User: How can a helical binder cover a patch of greasy side chains while satisfying the polar groups around it? The target is a CdiI immunity protein domain-containing protein from Variovorax, and the design is a 63-residue minibinder.

Target: MSRYDDNPFLRLLDCYILNAIGELDDDQRDVLVALEPKLHQTLGASGSWHEVVATQMGFVDTVPDKIRAFWLGYIEAARVQGLPAVPGEFVKSFVNQNFPHMESGDSALH

Starting binder: MSVEEKIEEAKRLGKDLSRKFREALARAERDIKEGSEEERRKALQLLRFLHIEARFNAMVAAQ

Folding the sequences together gives this model.
């Protein structure tokens, strides 16, 4: 499965992006809400899990409104090409573009 | 915490993370020291990200 096996933080980042575009499922959201006390303790922060991620990371270009704008552009590009808009593929592409070091492993898929 | 302290803590916490993590941290360190104003600004943002990534992953590993 898991692009997350070598980097648990990647799960948190993927969920942050999914949440911004309205595609995070309720089960995953519940897990992250339950994680909030550990996030507060570990990162010295307060607020909801997604606010902690946004604030602690300090990336202006990854605020929810900008992520949603990129998502709408992805949807339009998919529509023009006759391809489905797939949230998981958008998230992977967004992460690869903005945080390329997050790809796990030693290039097994390169 | 100073930039240098963040770099050193990220190196310590990230020593067992991927080669790509360590390479990204090295690039950020170079760009902070030697980069243009724009490159340094981006490298400081990347350092902040890598530092938090390392702290989170260290917390998970300790469980």
């Amino acid at each position: 499965m898991s692009r997350y096996d070598d980097n648990p933080f990647l799960r948190l980042l993927d969920c942050y992006i999914l949440n911004a575009i309205g595609e995070l499922d309720d089960d995953q959201r519940d897990v992250l809400v339950a994680l909030e006390p550990k996030l507060h303790q570990t990162l010295g922060a307060s607020g909801s899990w997604h606010e902690v991620v946004a604030t602690q990371m300090g990336f202006v270009d990854t605020v929810p409104d900008k992520i949603r704008a990129f998502w709408l552009g992805y949807i339009e590009a998919a529509r023009v090409q006759g391809l489905p808009a797939v949230p998981g593929e958008f998230v992977k592409s967004f992460v690869n573009q903005n945080f390329p070091h997050m790809e796990s492993g030693d290039s097994a898929l390169h | 915490m100073s930039v240098e302290e963040k770099i050193e803590e990220a190196k310590r916490l990230g020593k067992d993370l991927s080669r790509k993590f360590r390479e990204a941290l090295a690039r950020a360190e170079r760009d902070i020291k030697e980069g243009s104003e724009e490159e340094r600004r981006k490298a400081l943002q990347l350092l902040r990200f890598l530092h938090i990534e390392a702290r989170f992953n260290a917390m998970v590993a300790a469980q």

Reply: It has to fit the nonpolar surface and offer partners to the polar groups it shields from water. All structures and binding effects here are computed predictions, with no experimental measurements behind them.

User: Binder F21, in helix 2, only grazes target H101. How does F21M affect recognition?

Reply: Predicted recognition is essentially the same, so the starting design remains the current lead. Methionine finds no steady partner, and some contacts shift along binder helix 3. The ring seems to add little to the interface.

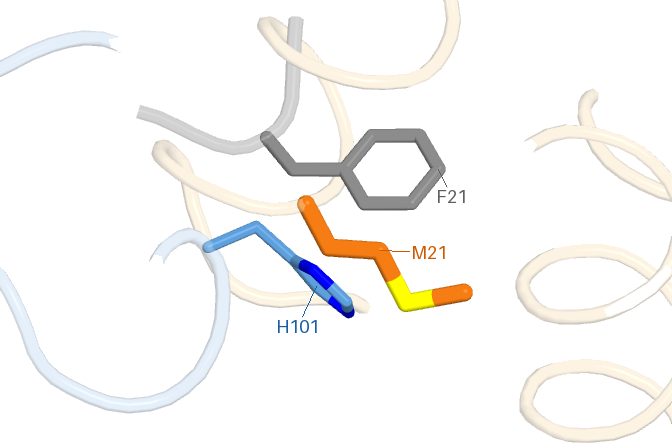
F21M beside target H101, with the old side chain gray, the new one orange and target residues blue. Each close-up shows one of several predicted models, with close polar atoms joined by dashes; the description keeps to bonds found in a majority of the models.

User: Binder F49, in helix 3, lies against target F9, L13, M57, F59, F99, H101 and M102. True or false: F49W would outperform the current lead.

Reply: False, the two are predicted to tie, and phenylalanine stays. Tryptophan loses target F59 and H101 but keeps the rest, while other binder residues gain contacts with target K38, Q41 and T42. A larger ring appears to fit without helping.

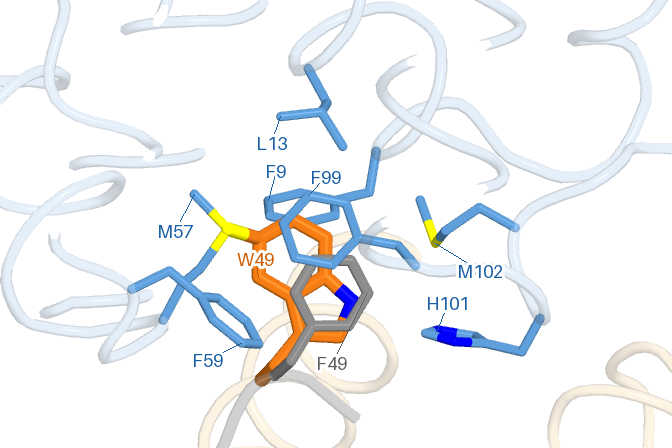
F49W among target F9, L13, M57, F59, F99, H101 and M102.

User: Binder N57, in helix 3, hydrogen-bonds to target N7 and the backbone of target F9. Predict the effect of N57W on complex formation.

Reply: It is predicted to be strongly disfavoured, so asparagine stays. No reliable bound arrangement emerges. The bulky indole probably cannot reproduce the small amide's hydrogen bonds.

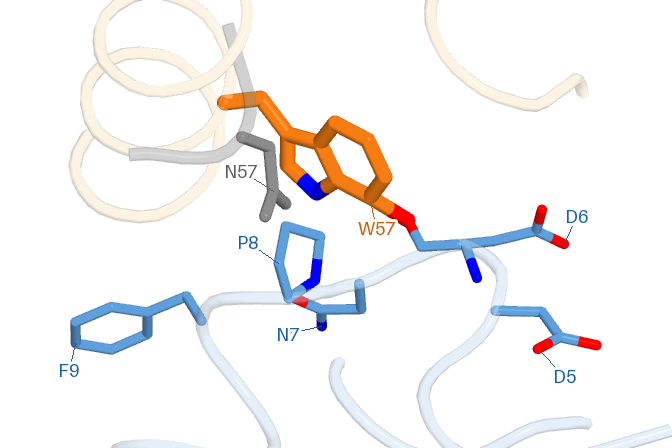
N57W near target D5, D6, N7, P8 and F9.

User: Binder E53, a turn earlier, hydrogen-bonds to target N7 and H101 and touches target F9 and M102. Does E53W improve complementarity?

Reply: No, modelled binding worsens greatly, and the replacement is dropped. The binder cannot be placed with confidence, plausibly because tryptophan lacks the carboxylate that accepts those bonds.

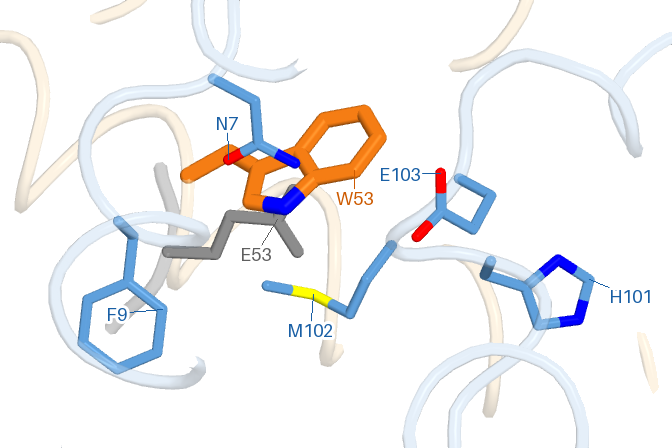
E53W with target N7, F9, H101, M102 and E103.

User: Return to binder N57 and its bonds to target N7 and F9. True or false: N57L binds less tightly than the current lead.

Reply: True, it is expected to bind far less tightly and is set aside. Its position on the target is uncertain. Leucine is close to asparagine in size, which points to lost hydrogen bonding more than crowding.

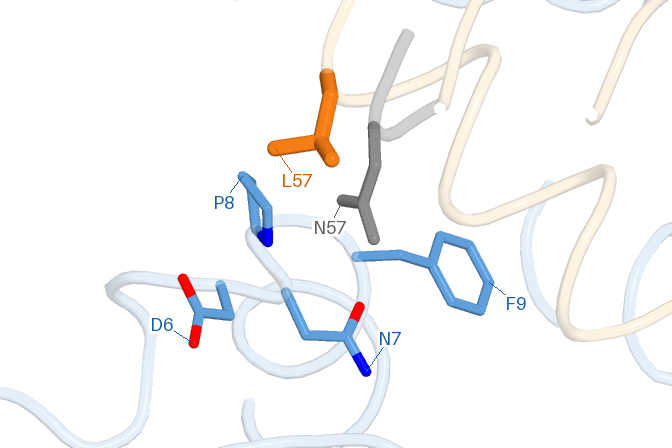
N57L beside target D6, N7, P8 and F9.

User: What does F49P do to recognition, given that the binder's ring sits among target F9, M57, F99 and their neighbours?

Reply: Predicted recognition suffers badly, and the current lead stands. There is no dependable model of the complex. Proline lacks a backbone NH and probably distorts the helix that supplies most of the interface.

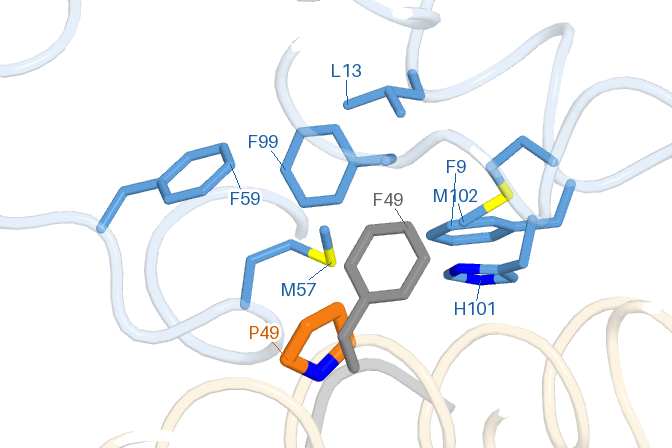
F49P amid target F9, L13, M57, F59 and F99.

User: Binder R48, in helix 3, hydrogen-bonds to the target backbone at T55 and Q56. True or false: R48V would outperform the current lead.

Reply: False, it is predicted to underperform, so arginine stays. Valine makes no lasting target contact, presumably because it has neither the reach nor the donors for those carbonyls.

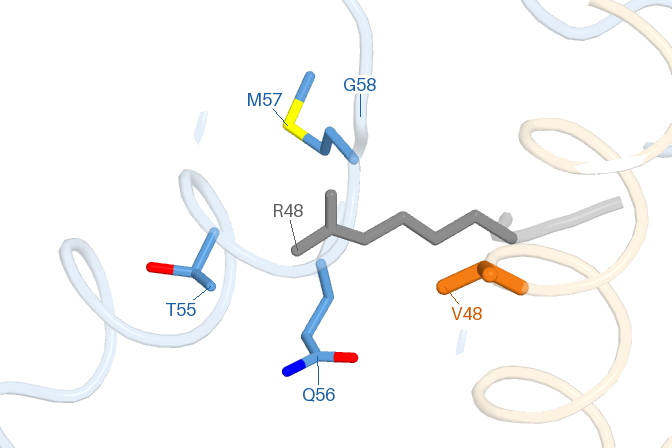
R48V near target T55, Q56, M57 and G58.

User: N57T puts a hydroxyl where the binder's amide bonds to target N7 and F9. What is the forecast for complex formation?

Reply: It is predicted to be heavily disfavoured, and threonine is not kept. Again the binder has no trustworthy placement. Polarity alone seems insufficient, and the site probably needs the amide's reach and its paired donor and acceptor.

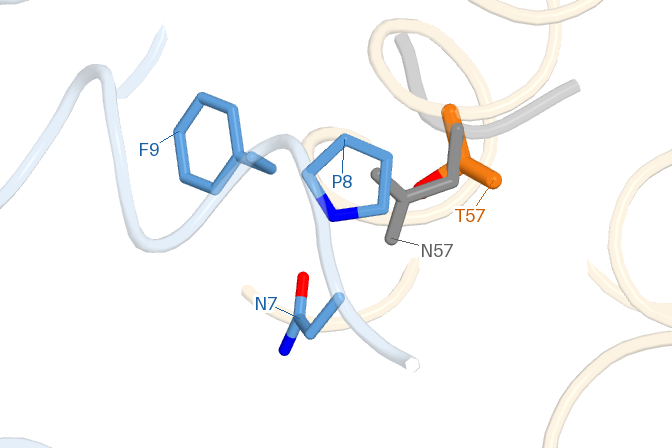
N57T with target N7, P8 and F9.

User: Binder I52, in helix 3, rests on target F9, L43 and Q56. Does I52Q improve the fit?

Reply: No, computed binding is much worse, and the current lead is unchanged. No clear binding mode appears. Burying an amide against target F9 and L43 probably costs hydration with little in return.

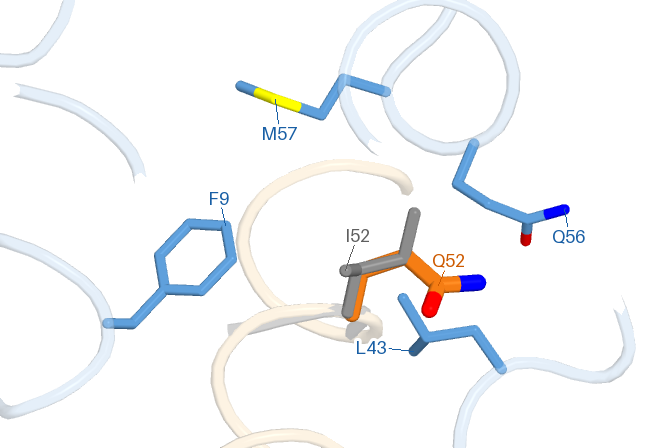
I52Q laid onto the earlier design's pose, with target F9, L43, Q56 and M57.

User: F49Y adds a hydroxyl to the binder ring facing the target patch around F9, L13 and F99. True or false: it binds less tightly than the current lead.

Reply: True, predicted binding is weaker, so it is dropped. Tyrosine retains only target M57, F59 and F99, and binder Q45 loses target F59. The hydroxyl may be poorly suited to such greasy surroundings.

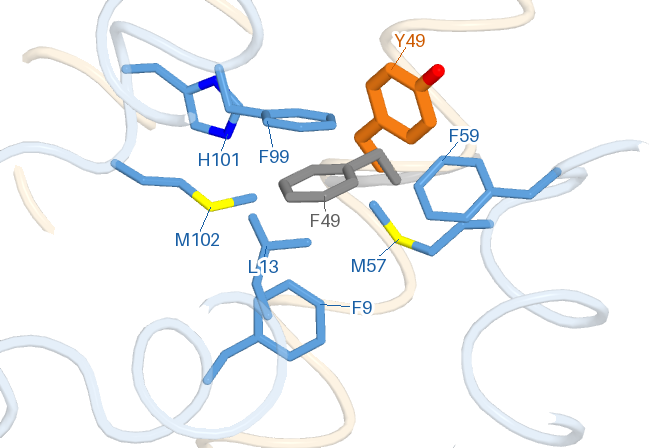
F49Y among target F9, L13, M57, F59 and F99.

User: Binder K20, in helix 2, leans on target H101. Help me understand how K20E affects recognition.

Reply: Recognition is predicted to suffer severely, so lysine stays. The complex is too uncertain to assign contacts. Reversing the charge may cause repulsion from nearby target E103.

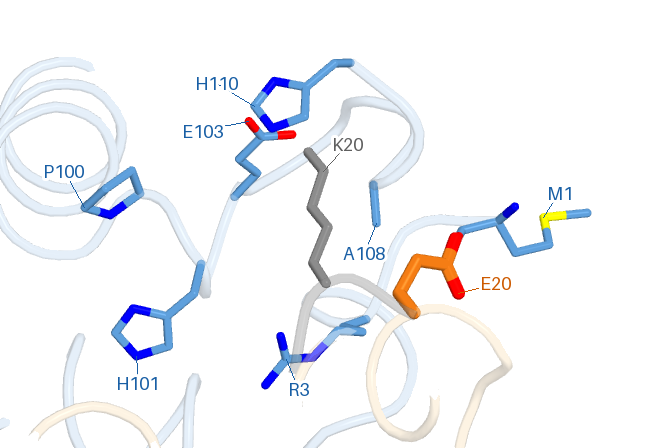
K20E near target R3, P100, H101 and E103.

User: Binder Q63, in the terminal loop, just brushes target K38. True or false: Q63E would outperform the current lead.

Reply: False, they are expected to tie, and glutamine stays. Glutamate forms a salt bridge with target K38, and binder N57 gains contact with target P8. Water may compete too well for this charge pair to add much.

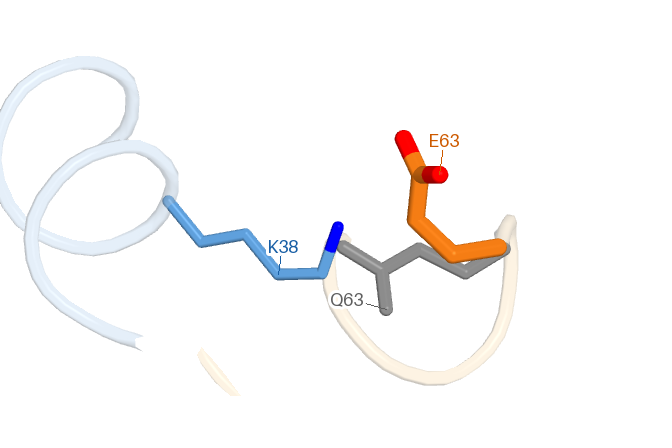
Q63E beside target K38.

User: Binder Q45, in helix 3, touches target F59. Predict how Q45W affects complex formation.

Reply: It is predicted to be favoured, and this variant becomes the current lead. Tryptophan lies against target T55 and G58. Binder F49 trades target M57 and F59 for V52 and Q56, binder I52 also reaches target V52, and binder R48 loses its bond to target T55. The broad indole may help by covering more of the site's edge.

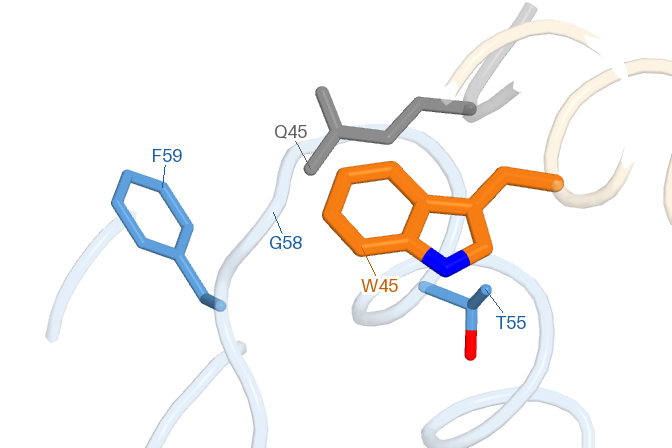
Q45W with target T55, G58 and F59.

User: With Q45W carried forward, binder I52 touches target F9, L43 and V52. Does I52F improve complementarity?

Reply: Yes, modelled binding improves, making Q45W/I52F the current lead. Phenylalanine meets target F9, L12, L43, V53, Q56 and M57, probably filling the nonpolar hollow more fully. The binder also shifts: its W45 leaves target T55 and G58 to touch target F99 and hydrogen-bond to the target backbone at M57. Binder R48 regains its bond to target T55, while binder K20 loses target H101.

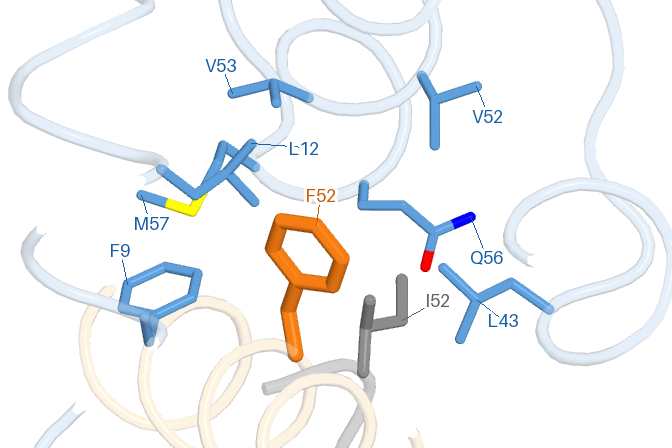
I52F among target F9, L12, L43, V52, V53, Q56 and M57.

User: Binder E53 still bonds to target N7 and H101. True or false: adding E53Y gives looser binding than the current lead.

Reply: True, predicted binding is far weaker, and glutamate stays. This trial yields no convincing bound structure. As with tryptophan, an aromatic side chain seems unable to stand in for the carboxylate.

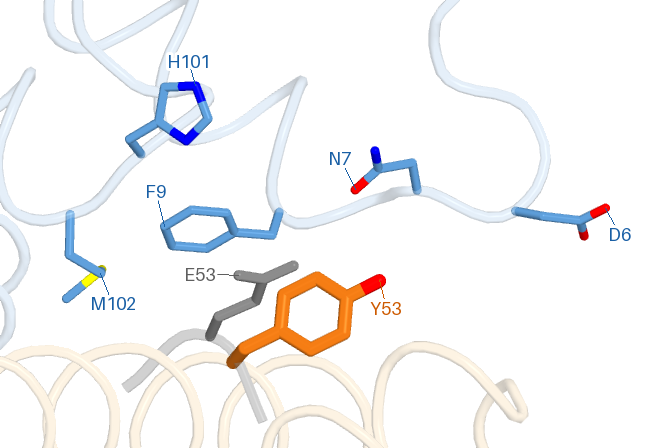
E53Y near target D6, N7, F9, H101 and M102.

User: Binder F49 now contacts target F9, L13, M57, F99, H101 and M102. What does F49I mean for recognition?

Reply: Predicted recognition improves, and the replacement is kept. Isoleucine touches only target M57 and F99. Binder W45 moves from target F99 to F59, and binder E53 loses target M102. These contacts do not explain the gain, though a smaller side chain might sit more easily between binder W45 and F52.

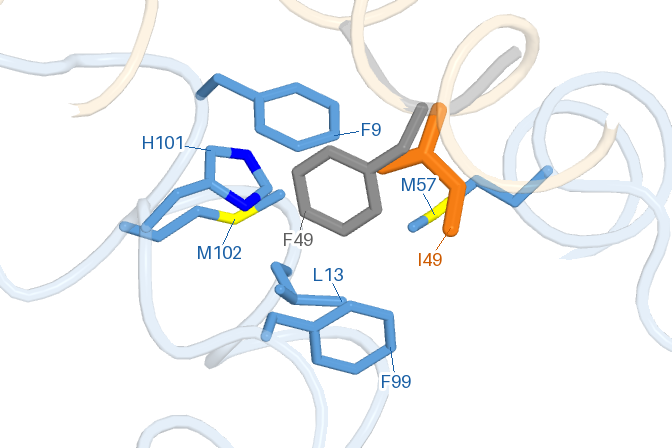
F49I with target F9, L13, M57, F99, H101 and M102.

User: Which design is best overall?

Reply: Q45W/I52F/F49I, which is predicted to bind far better than the start and has a confidently modelled interface.

Final binder: MSVEEKIEEAKRLGKDLSRKFREALARAERDIKEGSEEERRKALWLLRILHFEARFNAMVAAQ

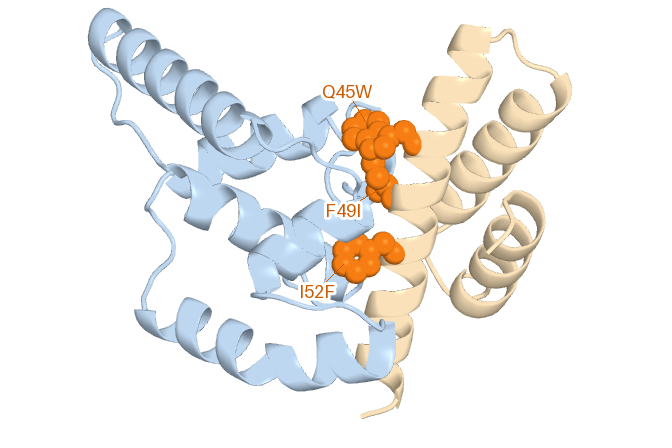
The final complex, with the target pale blue, the binder pale orange and the Q45W/I52F/F49I side chains as orange spheres.

User: What does this target want from a binder?

Reply: The predictions favour a helix with a nonpolar face and precisely placed polar groups. On the binder, that means tryptophan at 45, phenylalanine at 52 and a hydrophobic residue at 49, where isoleucine's advantage is seen alongside W45 and F52 and is untested without them. Binder F56, M59 and V60 extend this face over target P8, L12, L35 and L39, though no trial varies them.

They also favour keeping binder E53's carboxylate for target N7 and H101, binder N57's amide for target N7 and F9, and binder R48's long donor side chain for the target backbone at T55 and Q56. Binder K20 is worth keeping too: in the final model it touches target H101 and bonds to the backbone of target E103.

On the binder, the predictions argue against an acid at 20, valine at 48, proline or tyrosine at 49, a polar amide at 52, aromatics at 53 and losing the asparagine at 57.